# Mutations in a minibinder against a *Moellerella wisconsensis* minor fimbrial subunit

Target, the minor fimbrial subunit of *Moellerella wisconsensis*: MVKKSLYYLIGILFFYSSISLAENLNISGSLVNSPCKLLPSDSEVMIKFENLILRELYENTAGWEKKEFIIALSECDLSVGSSFKIKFTGDDSPNLKGYLALDQEQFKNKLAIGIETDSGLFLPLNEKPSLIQIKNNGRNEIKFRAYLKPTAEAIANKNIPIGNFTAKVVFTLAYD

Starting binder: DVDEEQYSKLMQDLRLISKEISKDLAKGGISEEDRAMYKMQLEQYREKMPGNKETERLLKIFQ

Computed backbone of the complex, before any changes:
């Protein structure tokens, strides 16, 4: 039993390609002074980072795994205007400015979440709003991506812990 | 560098920013807050589309 258990521990250390992290990112928000509506059913978005492989996190230092999400606006009237400012607010990562901290302490200074536009522009948390455009009368679906970002320390030491994590971020959309 | 589809999306977004900057200038100027917002976004466009002339033209507004 003891030697068999040690063999499993050694196997786990080299079994990096099969490790996955299960988590929930909760994205909620509001719309201020707008020719659109944010329906209650569209005011909260959940993202799961599933089947994550630590090797990919260490090798894709710009961010991995990129998950698309949509913020939908309803009953928009483009005759008034088509440009909005969006701000994401959340708990800042202490070591990655503009990145979202994970709720669990063990990931502090190891891993954070980045948010970007569909075109790949980084949207820093708690900073000045960023410009977005709606294109249709009626319903508009604005695409973003969320991704995992390891810290430089975590990449150097290869010490991202195994385990579940959660995070929360709030958006505010305002008509200019 | 970036593929053709992503470049097209970036150019569409860049035209939006150009239009909003022009609107602000026509209203009498750009607030310090909006200048920071525009400059941050435009610097990312420069990174993703090196040598893009429209990006460089817009960045000159904020020098």
């Amino acid at each position: 039993m003891v030697k068999k258990s040690l063999y499993y521990l050694i196997g786990i250390l080299f079994f990096y390609s099969s490790i996955s992290l299960a988590e929930n990112l909760n994205i909620s928000g509001s719309l201020v002074n707008s020719p659109c509506k944010l329906l209650p059913s569209d005011s909260e978005v959940m993202i799961k980072f599933e089947n994550l492989i630590l090797r990919e996190l260490y090798e894709n230092t710009a961010g991995w795994e990129k998950k698309e999400f949509i913020i939908a606006l309803s009953e928009c009237d483009l005759s008034v205007g088509s440009s909005f400012k969006i701000k994401f607010t959340g708990d800042d990562s202490p070591n990655l400015k503009g990145y979202l901290a994970l709720d669990q302490e063990q990931f502090k200074n190891k891993l954070a979440i980045g948010i970007e536009t569909d075109s790949g522009l980084f949207l820093p948390l708690n900073e000045k709003p960023s410009l977005i455009q709606i294109k249709n009368n009626g319903r508009n679906e604005i695409k973003f991506r969320a991704y995992l970002k390891p810290t430089a320390e975590a990449i150097a030491n290869k010490n991202i812990p195994i385990g579940n994590f959660t995070a929360k971020v709030v958006f505010t959309l305002a008509y200019d | 560098d970036v593929d053709e589809e992503q470049y097209s999306k970036l150019m569409q977004d860049l035209r939006l920013i150009s239009k909003e900057i022009s609107k602000d200038l026509a209203k009498g100027g750009i607030s310090e807050e909006d200048r920071a917002m525009y400059k941050m976004q435009l610097e990312q466009y420069r990174e993703k589309m090196p040598g893009n002339k429209e990006t460089e033209r817009l960045l000159k507004i904020f020098q």

All structures and outcomes described here are computational predictions about the interface, not measurements.

## Design 1: p.Lys9Gln

In the starting binder, the first reference, Lys9 lies against target Asp118 and Ser119, forming a salt bridge with the aspartate. Our model suggests that p.Lys9Gln hinders recognition of the target. No reliable pose emerges, so the lost charge pair is only a plausible cause. Lys9 stays.

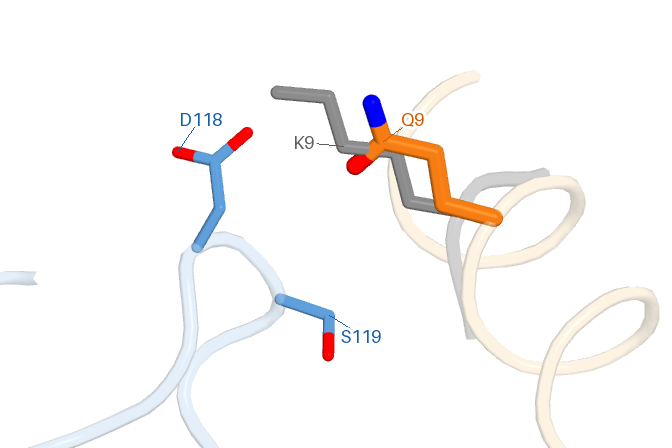
p.Lys9Gln beside target Asp118 and Ser119, with the old side chain gray, the new one orange and target residues blue. The close-ups each come from a single predicted structure, whose polar contacts are dashed; the discussion ignores those that don't recur across predictions.

## Design 2: p.Met40Phe

Binder Met40, in helix 2, rests on target Pro124. Per the model, binding after p.Met40Phe moves sharply upward, and this design becomes the reference. Phenylalanine meets the same proline, whose ring probably suits a flat aromatic face better than a flexible chain.

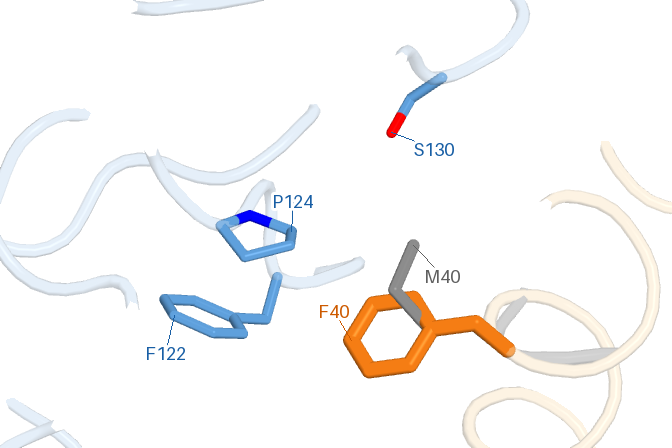
p.Met40Phe with target Phe122, Pro124 and Ser130.

## Design 3: p.Asp13Glu and p.Leu16Ala

In binder helix 1, Asp13 hydrogen-bonds to target Ser119, and Leu16 contacts target Gln133. The predicted call on p.Asp13Glu with p.Leu16Ala is better, and both are carried forward. Both contacts persist, while Glu13 approaches the like-charged target Asp118. The contacts do not explain the gain.

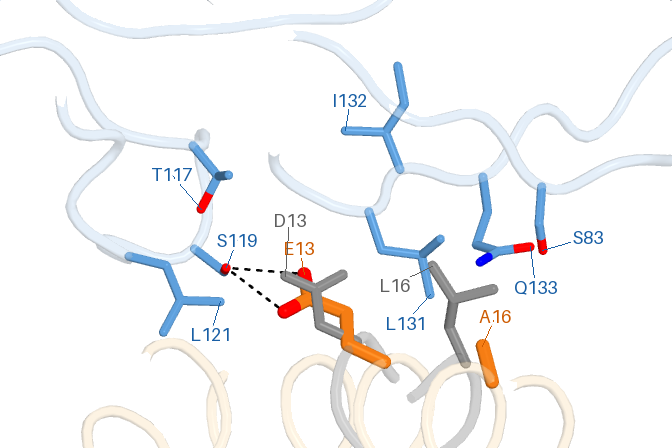
p.Asp13Glu and p.Leu16Ala with target Ser119, Leu131 and Gln133.

## Design 4: p.Glu13Asn, p.Glu20Lys, p.Tyr38Trp and p.Tyr45Met

Binder Glu13 and Glu20 hydrogen-bond to target Ser119 and Ser83, respectively; Tyr38 grazes target Leu131, and Tyr45 contacts target Leu121. Carrying these four mutations, the binder is greatly impaired in predicted binding, and the reference stands.

Lys20 pairs with target Asp176 and Trp38 meets Leu131, but both hydrogen bonds vanish, as does one from binder Gln41 to the Leu131 backbone. These losses may outweigh the gains, though no single mutation can be blamed.

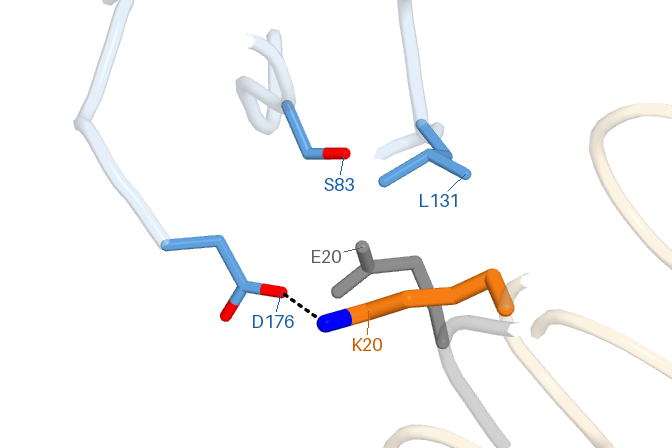
p.Glu20Lys with target Ser83, Leu131 and Asp176.

## Design 5: p.Ile17Leu and p.Asp24Glu

In binder helix 1, Ile17 brushes target Leu131, while Asp24 has no lasting partner. Our model suggests that p.Ile17Leu with p.Asp24Glu hinders recognition, so neither is kept. Leu17 remains marginal, and Glu24 nears target Asp176. Repulsion between the acids is a possible cause, not tested separately.

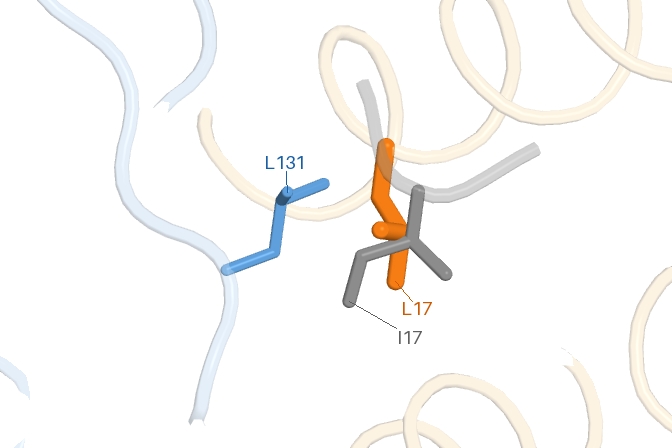
p.Ile17Leu with target Leu131.

## Design 6: p.Glu33Gln and p.Phe40Val

Binder Glu33 skims target Pro129, while Phe40 in this reference covers target Phe122, Pro124 and Lys128. Modelled binding after p.Glu33Gln with p.Phe40Val moves steeply downward, and both are dropped. Neither new residue holds a steady contact. Valine is probably too short to reach the target loop, although the other mutation may contribute.

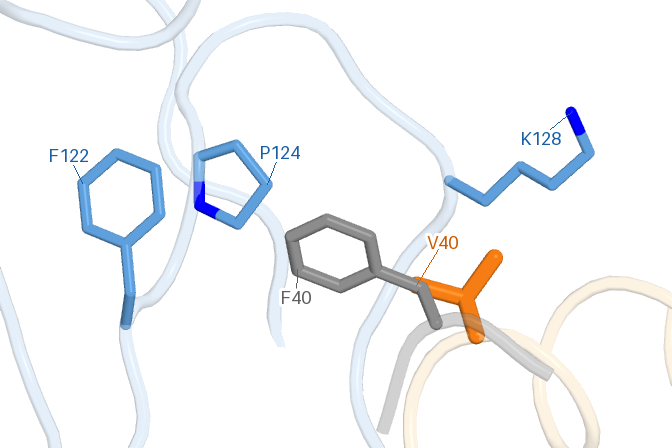
p.Phe40Val with target Phe122, Pro124 and Lys128.

## Design 7: p.Phe40Arg

Arginine replaces the binder ring lying over target Phe122, Pro124 and Lys128. The predicted call on p.Phe40Arg is worse, so Phe40 remains. Arg40 still reaches Pro124 and hydrogen-bonds to target Ser130 and the backbone of Lys128 and Pro129. Such bonds compete with water and apparently cannot replace aromatic packing.

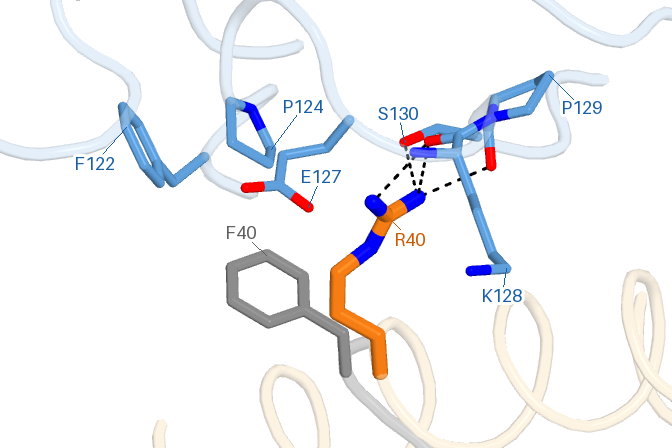
p.Phe40Arg with target Pro124, Lys128, Pro129 and Ser130.

## Design 8: p.Met37Glu

Binder Met37, in helix 2, nestles against target Lys85, Pro129 and Ser130. Carrying p.Met37Glu, the binder is severely impaired in predicted binding, and the mutation is discarded. The complex cannot be placed with confidence. Despite the nearby lysine, burying a carboxylate here may be costly.

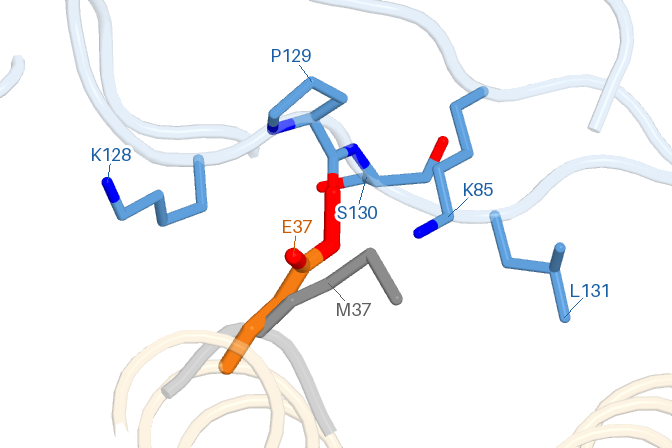
p.Met37Glu with target Lys85, Pro129 and Ser130.

## Design 9: p.Met37Gln

A neutral amide now replaces binder Met37 beside target Lys85, Pro129 and Ser130. Our model suggests that p.Met37Gln strongly hinders recognition, so methionine stays. Gln37 trades that packing for contact with target Lys128 and hydrogen bonds to the Lys128 and Pro129 backbone; binder Glu20 also loses its bond to target Ser83. Polarity, even without charge, seems unwelcome here.

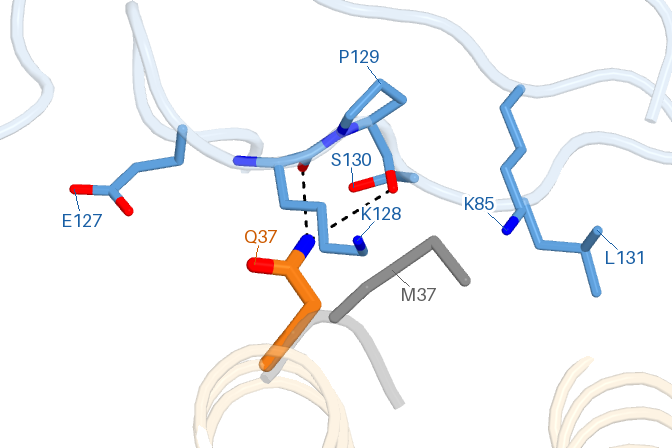
p.Met37Gln with target Lys85, Lys128 and Pro129.

## Design 10: p.Ala16Leu and p.Tyr45Leu

Binder Ala16 touches target Gln133, and Tyr45 touches target Leu121. Per the model, binding after p.Ala16Leu with p.Tyr45Leu moves neither clearly up nor down, leaving the reference in place. Leu16 extends across target Leu131, Ile132 and Gln133, and Leu45 retains Leu121. Binder Lys9 nears the like-charged target Arg145, possibly offsetting the added packing.

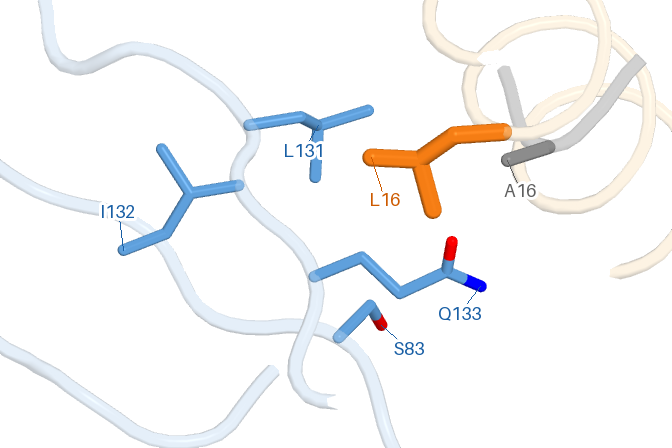
p.Ala16Leu with target Leu131, Ile132 and Gln133.

## Design 11: p.Leu10Ser

Binder Leu10, in helix 1, only grazes target Ser119. The predicted call on p.Leu10Ser is no real difference, and it is not adopted. Serine touches Ser119 just as lightly, suggesting that this position contributes little in this reference.

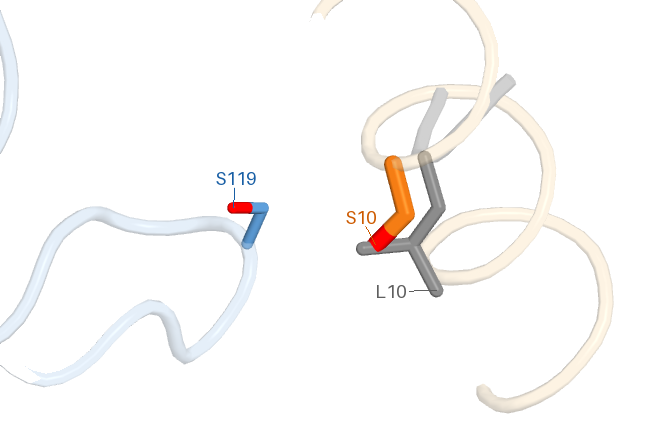
p.Leu10Ser with target Ser119.

## Design 12: p.Phe40Glu

An acid replaces binder Phe40 against target Phe122, Pro124 and Lys128. Carrying p.Phe40Glu, the binder is impaired in predicted binding, so the ring is retained. Glu40 forms a salt bridge with Lys128 but sits near target Glu127 and gives up the packing. The charge pair probably cannot repay those costs.

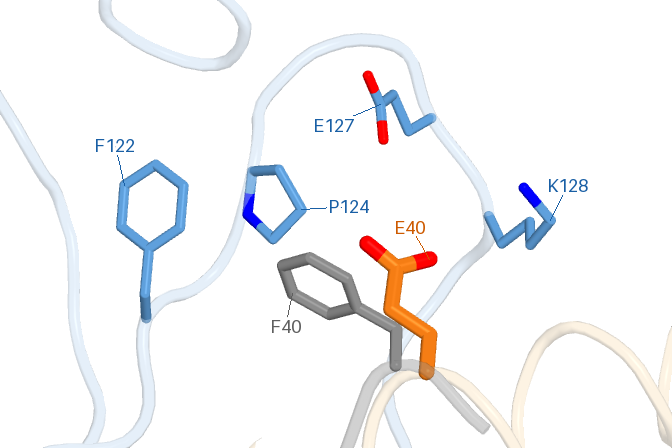
p.Phe40Glu with target Pro124, Glu127 and Lys128.

## Design 13: p.Leu10Thr

Threonine replaces binder Leu10 at its glancing contact with target Ser119. Our model suggests that p.Leu10Thr does not appreciably affect recognition, and the reference is unchanged. Thr10 also scarcely reaches Ser119, consistent with leucine having little contact to lose.

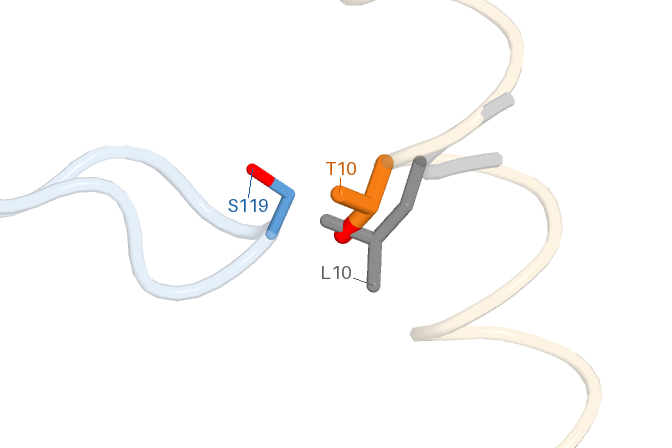
p.Leu10Thr with target Ser119.

## Design 14: p.Gln6Thr, p.Glu13Ser, p.Met37Leu and p.Tyr45Met

Binder Gln6 and Glu13 hydrogen-bond to target Ser119; Met37 spans target Lys85, Pro129 and Ser130; and Tyr45 meets target Leu121. Modelled binding after these four mutations falls far below the reference, and none is kept.

Both hydrogen bonds disappear, although Thr6 still touches Ser119. Branched Leu37 retains only Pro129, while Met45 keeps Leu121. The lost bonds and narrower packing are likely causes, but their shares cannot be separated.

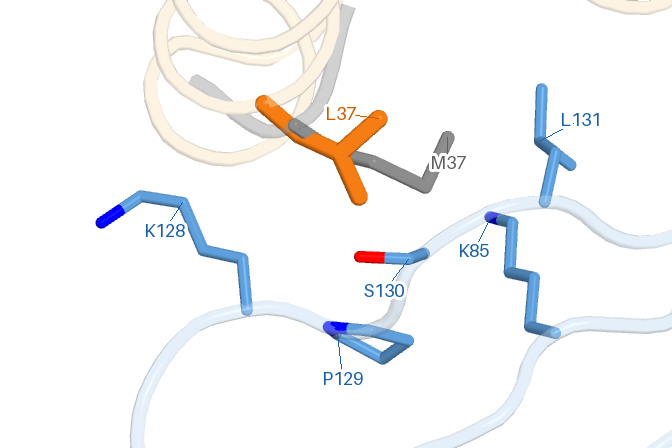
p.Met37Leu with target Lys85, Pro129 and Ser130.

## Design 15: p.Gln44Glu

Binder Gln44, in helix 2, lies along target Leu121 and Phe122 and hydrogen-bonds to the latter's backbone. The predicted call on p.Gln44Glu is worse, so glutamine stays. Glu44 keeps a backbone bond but loses the packing, perhaps because a charge suits these nonpolar neighbors poorly.

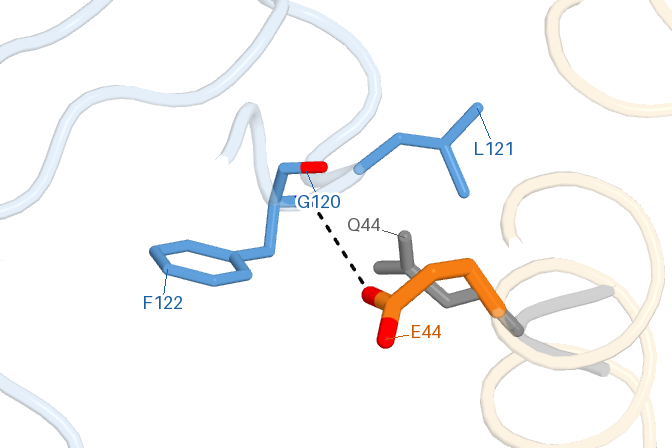
p.Gln44Glu with target Gly120, Leu121 and Phe122.

## Design 16: p.Glu13Asp, p.Ala16Phe, p.Ile17Leu and p.Tyr45Leu

Binder Glu13 bonds to target Ser119 near Asp118, Ala16 touches target Gln133, Ile17 brushes target Leu131, and Tyr45 meets target Leu121. Carrying these four mutations, the binder is improved in predicted binding and becomes the reference.

Asp13 keeps the hydrogen bond without crowding Asp118. Phe16 spreads over target Ser83, Leu131, Ile132 and Gln133, and Leu17 settles onto Leu131. Leu45 holds Leu121, now joined by binder Leu10. Broader nonpolar coverage and less repulsion plausibly help, but the credit belongs to the set.

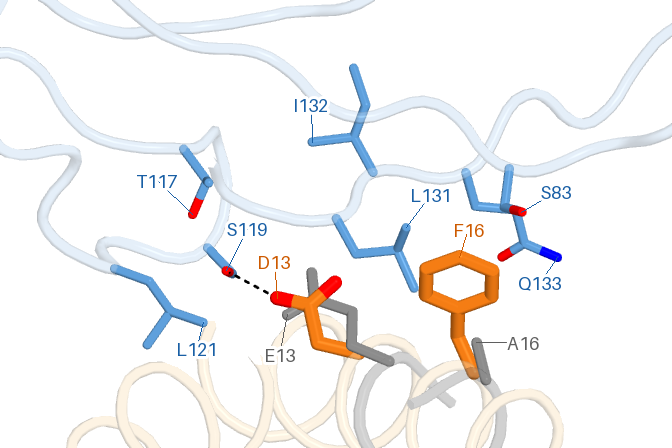
p.Ala16Phe and p.Glu13Asp with target Ser83, Ser119, Leu131, Ile132 and Gln133.

## Design 17: p.Leu10Thr

In the new reference, binder Leu10 rests against target Ser119 and Leu121. Our model suggests that p.Leu10Thr hinders recognition here, so leucine remains. Thr10 merely skims Ser119 and misses Leu121. The same mutation is neutral in design 13, probably because leucine there has no such packing to lose.

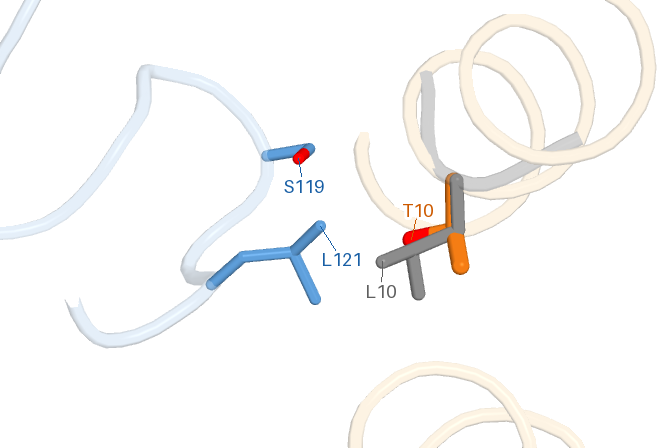
p.Leu10Thr with target Ser119 and Leu121.

## The resulting binder and the target's preferences

Design 16 is the best overall and is predicted to bind far better than the start. Position 13 having returned to aspartate, its net mutations are p.Leu16Phe, p.Ile17Leu, p.Met40Phe and p.Tyr45Leu.

Final binder: DVDEEQYSKLMQDLRFLSKEISKDLAKGGISEEDRAMYKFQLEQLREKMPGNKETERLLKIFQ

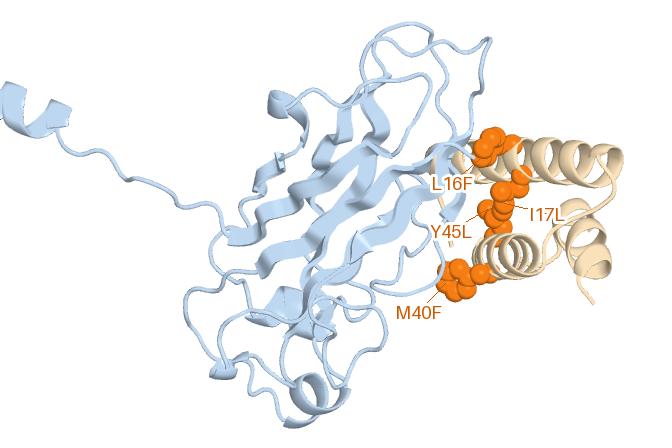
The final complex, with the target pale blue, the binder pale orange and side chains that differ from the start as orange spheres.

In binder helix 2, the predictions favor uncharged side chains with enough reach: an aromatic ring at 40 over target Pro124, methionine at 37 against target Lys85, Pro129 and Ser130, and glutamine at 44 along target Leu121 and Phe122.

In helix 1, they favor a positive charge at 9 opposite target Asp118, and leucine at 10 once it reaches target Leu121. With support only from combined mutations, they also favor hydrogen bonds from binder positions 6 and 13 to target Ser119 and from 20 to target Ser83, along with bulky nonpolar residues at 16 and 17 over target Leu131. Position 45 accepts tyrosine or leucine against target Leu121.

The predictions disfavor polar residues at 37, short or charged residues at 40, an acid at 44 and, less certainly, a longer acid at 24. At this site, new salt bridges or hydrogen bonds are not expected to make up for lost packing at 37 or 40.